# Shaping a minibinder against a bacterial glycosyltransferase

How does a small protein hold a surface that is part oily and part polar? Greasy side chains gain from being buried, but polar groups that lose their water need new partners. Our site, on a family A glycosyltransferase from Enterobacteriaceae, mixes both kinds across a helix, a little strand and several loops.

Target sequence: MTVSVVIPTIGRDSVYSALKSVFSQTYKVSEIIICYDGDNFSEFQNGLDTFLKLQTDNYNVSSINVGPFSGGNVARQKGVTYSSSEYIALLDDDDIWLPDHIDDYMKFIHSNRNKMILCSCCALINGDDFKNSVLPSRLINLGINFRLFI

The starting binder, 93 residues long: SNFEGLMIFIELARDGDTVRVDLNLAPLDDSVTTEEFQQSVKDNLDDLKDLAKEIAEEFAEQQGLTGVFEFSVKLEKNKENDFTLRADYTRIQ

Predicted starting complex, target first:
């Protein structure tokens, strides 16, 4: 099972802490998509490239220009459209995941394979609320090909 | 209704006796114009409110909240292609 991480950002420095929390996941994600919604993509890319060169492992990180200032939901949508994994994890650029965040969701999904799980959340330090979420009957009955979100 | 042309990100939160459901709305993809997106939100507004209430009721039940509830909802335009339908579902008895 593959996971893409989508991170909307206007380029605040907190994005690097958010990104490091993804690198620290015990479950290795397939790709990380940074959706830049600010007004200087070249400067952001240079900063990101410098940061990535300092990391000890190779991570599949892409950045895309969704700006300027199109909105957080637009930035998330663009990242979802760009992604190629079975599951999408949304991480805001000012949040940090605990190391087991993705692995906890993947274990829950494995145990509940016949259920549609829709989670859209900033990182919850304790991570529990979305594991207990149940999709409403109307959303399931729409028959829309939603990407599954964790 | 079918929420044509919409991508919906659902956020849930609880604060005491209140559950909050945000339906965060964006165009489904690059083929959906600003006008089409805004028209779809307008055309589906009642169904979006019903969806938010249905989610809030299910989430409140999962949280162990029972009683009499008040439901309020507000559509917020954040940007031309970025809307939020914010619903509060508050136990009052």
């Amino acid at each position: 099972m593959t996971v893409s991480v989508v991170i909307p950002t206007i380029g605040r420095d907190s994005v690097y802490s958010a990104l490091k929390s993804v690198f620290s996941q015990t479950y290795k994600v397939s790709e990380i998509i940074i959706c830049y919604d600010g007004d200087n993509f070249s400067e952001f890319q240079n900063g990101l490239d410098t940061f990535l060169k300092l990391q000890t492992d190779n991570y599949n990180v892409s950045s895309i220009n969704v700006g300027p200032f199109s909105g957080g939901n637009v930035a998330r949508q663009k990242g979802v459209t760009y992604s190629s994994s079975e599951y999408i994890a949304l991480l805001d650029d000012d949040d940090i995941w605990l190391p087991d965040h993705i692995d906890d969701y993947m274990k829950f999904i494995h145990s509940n394979r016949n259920k549609m799980i829709l989670c859209s959340c900033c990182a919850l330090i304790n991570g529990d609320d979305f594991k207990n979420s149940v999709l409403p009957s109307r959303l399931i009955n729409l028959g829309i090909n939603f990407r599954l979100f964790i | 209704s079918n929420f044509e042309g919409l991508m919906i990100f659902i956020e849930l939160a609880r604060d005491g006796d209140t559950v909050r459901v945000d339906l965060n709305l964006a165009p489904l993809d690059d083929s959906v114009t600003t006008e089409e997106f805004q028209q779809s939100v307008k055309d589906n507004l009642d169904d979006l409110k019903d969806l938010a209430k249905e989610i809030a009721e299910e989430f409140a039940e999962q949280q162990g909240l029972t009683g009499v509830f008040e439901f309020s909802v507000k559509l917020e335009k954040n940007k031309e292609n970025d809307f939020t339908l914010r619903a509060d579902y508050t136990r009052i008895q």

All structures and binding outcomes here come from a structure prediction model, and none is measured in an assay. Each step makes one or more swaps in the best design so far and is compared with it.

## Where the target's loop meets its helix

What happens if the binder changes Q to D at position 62 and D to E at position 82? Q62 grazes the target's V134, while D82 rests on G71 and N73 and hydrogen-bonds to N73 and the backbone from G72 to V74. Predicted affinity falls, and the model cannot place the binder with confidence. Glutamate may be too long for that backbone site, though either swap could contribute.

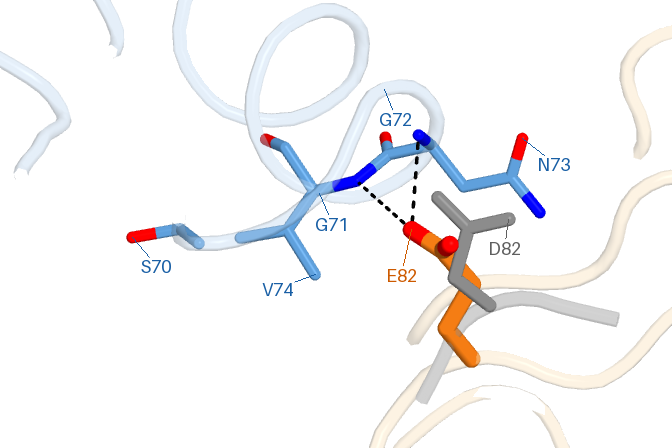
D to E at position 82 beside target residues S70 to V74, with the old side chain gray, the new one orange and the target blue. Here and below, any dashes link polar atoms that lie close in one sampled model; only those that persist from model to model count as bonds in the text.

What about P to S at position 27, with D to L at position 82? P27 only brushes the target's V74 and Q77, and D82 makes the hydrogen bonds just described. The modelled interaction gets much weaker, with no reliable pose. Leucine's side chain cannot hydrogen-bond, which is a likely cause.

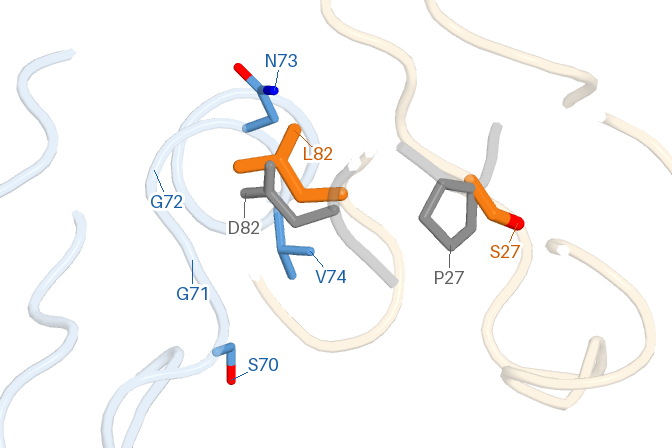
D to L at position 82 and P to S at position 27, laid onto the earlier pose near target residues S70 to V74.

## The binder's strands

Suppose we swap F to E at position 9, E to L at position 11 and E to Q at position 54? F9, on the first strand, nestles among the target's N73, R76, Q77, V80, L90 and F149. E11 lightly touches the target's S120, and E54 its R138. Predicted affinity decreases sharply, and the placement becomes uncertain. Putting a charge in the ring's partly greasy pocket is the main suspect among the three.

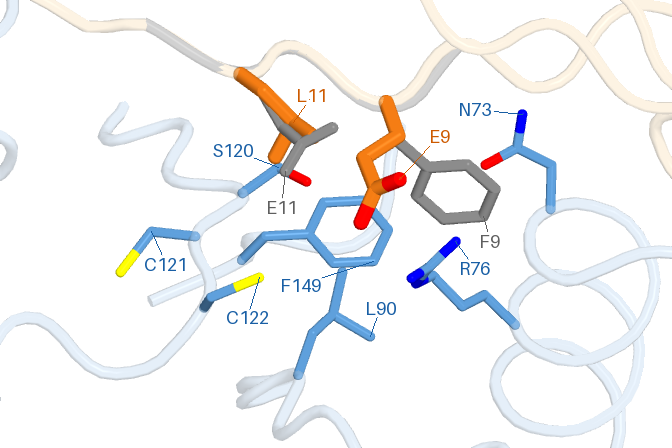
F to E at position 9 and E to L at position 11, laid onto the earlier pose near the target's N73, R76, L90, S120 and F149.

How do E to A at position 11, L to F at position 25 and F to D at position 83 fare? E11 skims the target's S120, and L25 and F83 skim its N73. The modelled interaction gets weaker, and no dependable pose emerges. Such faint contacts do not explain the loss.

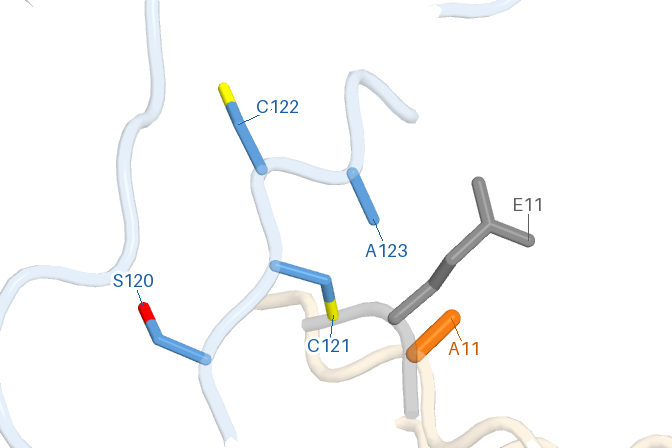
E to A at position 11 near target residues S120 to A123.

Now, what of A to P at position 26 and D to E at position 50? A26, on the second strand, sits against the target's N73 and Q77, while D50 has no steady partner. Predicted affinity falls steeply, leaving the pose in doubt. Proline could distort the strand or crowd a close fit.

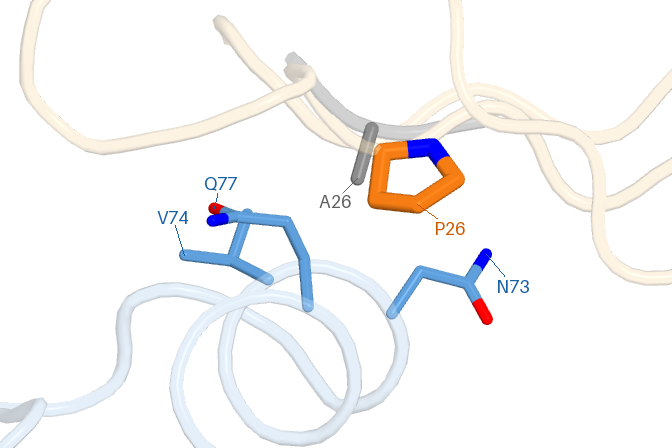
A to P at position 26, laid onto the earlier pose beside the target's N73, V74 and Q77.

## The binder's helix and the strands with it

What follows from D to Y at position 29, L to H at position 51 and Q to R at position 63? D29, in a loop, grazes the target's Q77 and T81. On the helix, L51 grazes the target's L139 and Q63 its D129. The modelled interaction gets far weaker, without a trustworthy pose. The old contacts offer no clear reason.

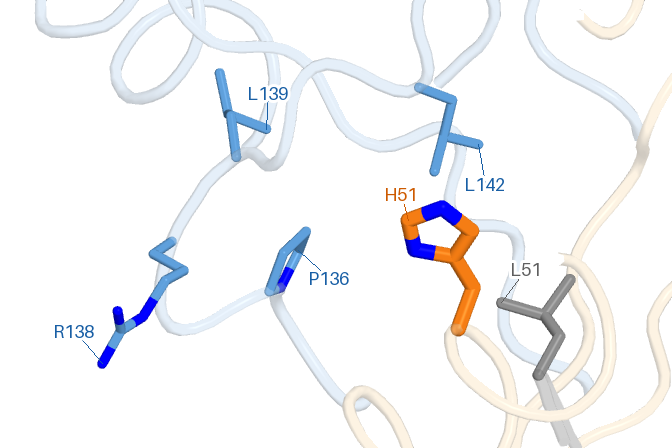
L to H at position 51 near the target's P136, R138, L139 and L142.

What if E to K at position 11 accompanies Q to D at position 62? The old residues just reach the target's S120 and V134, respectively. Predicted affinity holds about level, and neither swap is kept. K11 forms a salt bridge with the target's D92, but D62 has no steady contact and the binder's F9 loses the target's F149, so gains and losses may cancel. Since D62 is tolerated here, suspicion for the first step shifts toward E82.

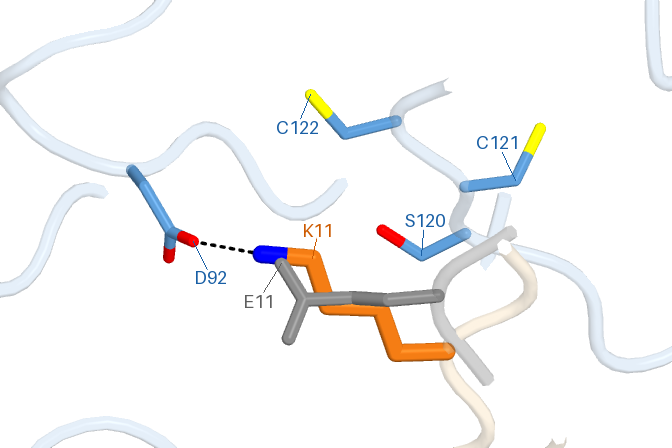
E to K at position 11 with the target's D92 and S120 to C122.

And A to S at position 26, paired with D to L at position 82? A26 lies on the target's N73 and Q77, and D82 bonds to its backbone nearby. Predicted affinity decreases greatly, and the binder finds no convincing placement. Both variants with L82 lose heavily, which points to the missing hydrogen bonds without clearing the serine.

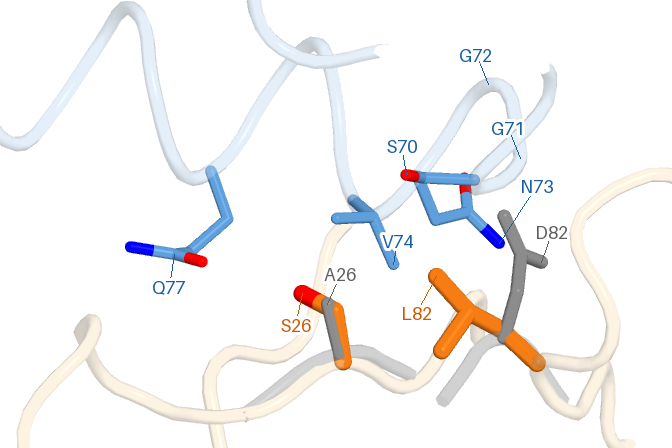
D to L at position 82 and A to S at position 26, laid onto the earlier pose near the target's S70 to V74 and Q77.

Where do I to N at position 10 and E to M at position 58 take us? I10 makes a backbone hydrogen bond to the target's S120, and E58 leans on its P136. The modelled interaction gets much weaker, and the pose is unresolved. Asparagine keeps the backbone atoms but favors strands less than isoleucine does. That may matter, as may losing the glutamate.

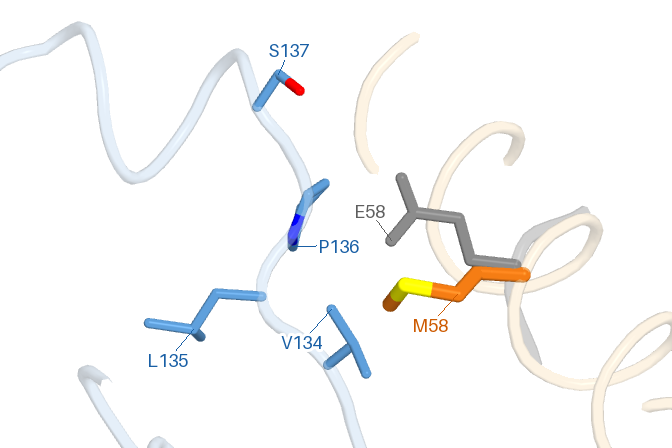
E to M at position 58, laid onto the earlier pose beside target residues V134 to S137.

What does L to N at position 12 do alone? L12 has no lasting contact with the target. Predicted affinity barely moves, and the swap is left behind. N12 brushes the target's S120 and C122, while the binder's F9 slips off the target's V80, apparently a minor trade.

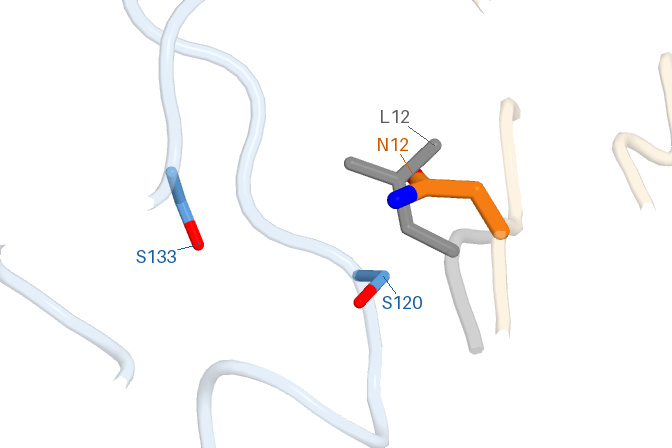
L to N at position 12 near the target's S120 and S133.

And F to R at position 9, also alone? F9 fills the pocket that includes the target's R76, V80, L90 and F149. Predicted affinity falls a long way, and no credible pose remains. This time a single swap is responsible. With the earlier glutamate variant, it suggests that the pocket prefers a nonpolar ring to a charge of either sign.

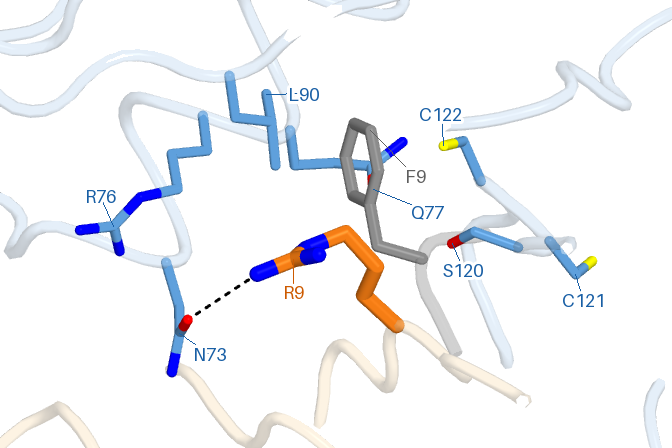
F to R at position 9 among the target's N73, R76, Q77 and L90.

What comes of L to E at position 51? L51 makes only glancing contact with the target's L139. Predicted affinity rises, and this becomes the best design so far. The binder shifts, and E51 lies against the target's L142. The gain may come from the new seating, since one contact between an acid and a leucine hardly explains it.

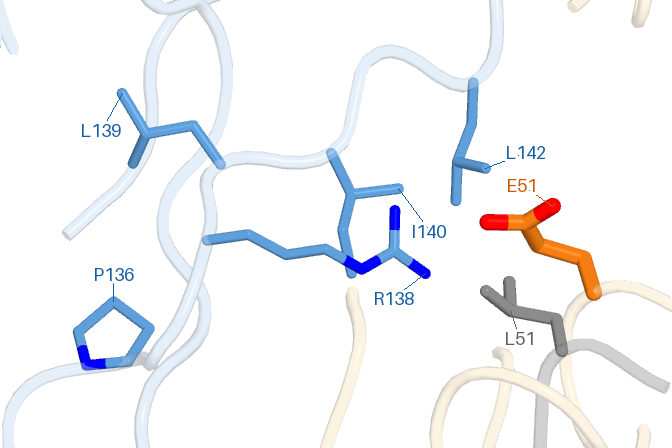
L to E at position 51 near the target's P136, R138, L139, I140 and L142.

Building on E51, what do L to P at position 12 and F to N at position 83 do? In the shifted pose, L12 rests on the target's C121, and F83 makes a backbone hydrogen bond to its N73. The modelled interaction gets stronger, and both swaps are carried forward. The binder moves again: P12 grazes the target's S120 and N132, and N83 keeps the backbone bond. The binder's A26 regains the target's Q77, and D82 regains the backbone of the target's V74. A better fit along the target's helix is plausible, but neither swap can claim it alone.

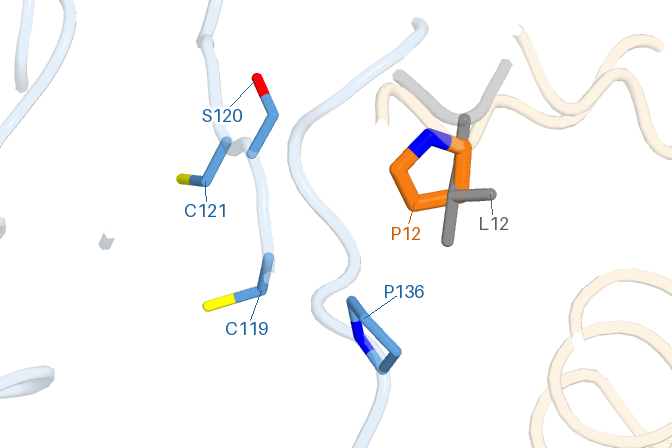
L to P at position 12 near the target's C119, S120, C121 and P136.

## The loop before the fourth strand, and the rim

How does the design respond to K to E at position 77, E to P at position 80 and D to N at position 82? K77 and E80 have no steady partners, while D82 bonds to the target's N73 and its backbone from G72 to V74. Predicted affinity increases, and all three join the best design so far.

E77 stays clear of the target, and P80 brushes its S70 and V74. N82 keeps those backbone bonds and adds the target's S70, perhaps because an amide can donate hydrogen bonds as well as accept them. The binder's L25 gains a backbone bond to the target's N73, although the binder's N24 stops leaning on that residue and K79 stops leaning on the target's S70. Proline may also steady the loop, so the credit stays with the set.

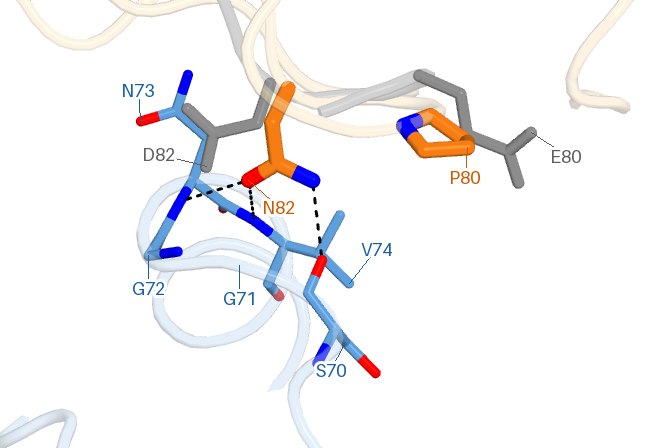
D to N at position 82 and E to P at position 80 beside target residues S70 to V74.

What about I to A at position 10? I10 now presses on the target's C119. Predicted affinity is essentially unchanged, and isoleucine stays. In a shifted pose, A10 skims the target's C119 to C122, the binder's I8 pairs backbones with the target's A123, and N24 returns to the target's N73. These contacts may offset the lost bulk.

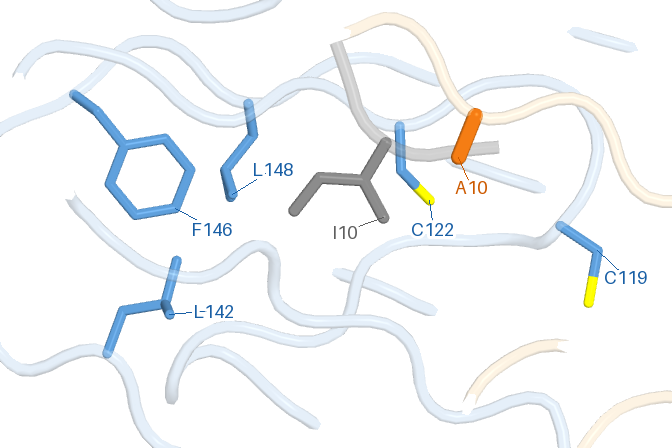
I to A at position 10 near the target's C119, C122, L142, F146 and L148.

What happens with E to Q at position 58, E to D at position 61 and P to F at position 80? E58 lies against the target's R138, E61 has no steady partner, and P80 grazes the target's S70 and V74. The modelled interaction gets far weaker. The pose shifts, Q58 and D61 have no lasting contacts, and F80 only skims the target's F69 to G71. The binder's K79 loses its hydrogen bond to the target's F69 backbone. Removing an acid beside an arginine, or a proline from the loop, could each be costly.

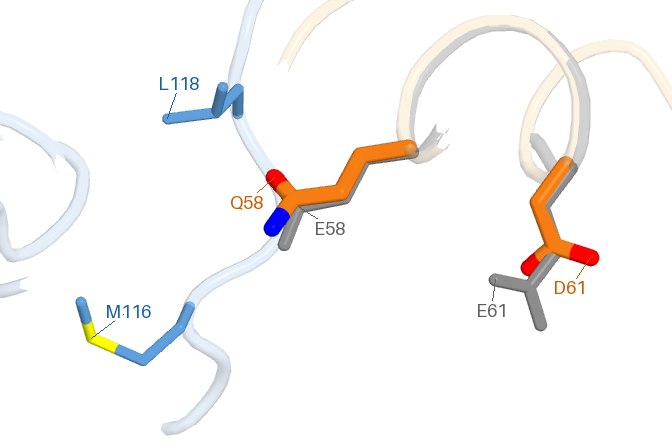
E to Q at position 58 and E to D at position 61, with the old binder laid onto the new pose and the target's M116 and L118 drawn.

## The whole interface

The best design overall carries P12, E51, E77, P80, N82 and N83. Its predicted affinity is far higher than at the start, and its interface is modelled with confidence.

Its sequence: SNFEGLMIFIEPARDGDTVRVDLNLAPLDDSVTTEEFQQSVKDNLDDLKDEAKEIAEEFAEQQGLTGVFEFSVKLEENKPNNNTLRADYTRIQ

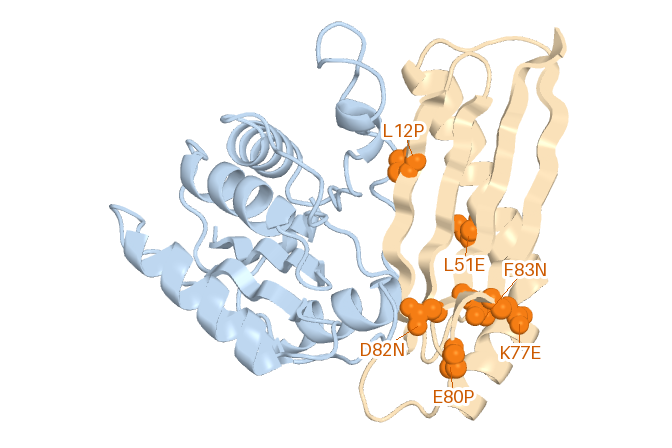
The final complex, with the target pale blue, the binder pale orange and the side chains that differ from the start as orange spheres.

So what does this target want? The predictions favor a nonpolar ring at binder position 9, seated among the target's N73, R76, Q77, L90 and F149. At position 82 they favor a short polar side chain that bonds to the target's backbone between S70 and V74: asparagine in the best design, with aspartate also serving. The backbones of binder residues 25 and 83 hold the target's N73, and a small A26 fits beside it.

Around this center, the binder's greasy M7 and I8 cover the target's V80 and F146. D30 pairs with the target's K78, E58 and Q62 rest on its R138 and P136, and K79 reaches its F69 backbone. Glutamate at position 51 helps in the model, though it makes no clear contact in the final pose. Positions 10 to 12 allow some variety, and even E11's like charge near the target's D92 is tolerated.

The predictions argue most clearly against a charge at position 9. They also disfavor a longer or greasy residue at 82, replacing A26 and giving up E58, although those swaps only appear alongside others.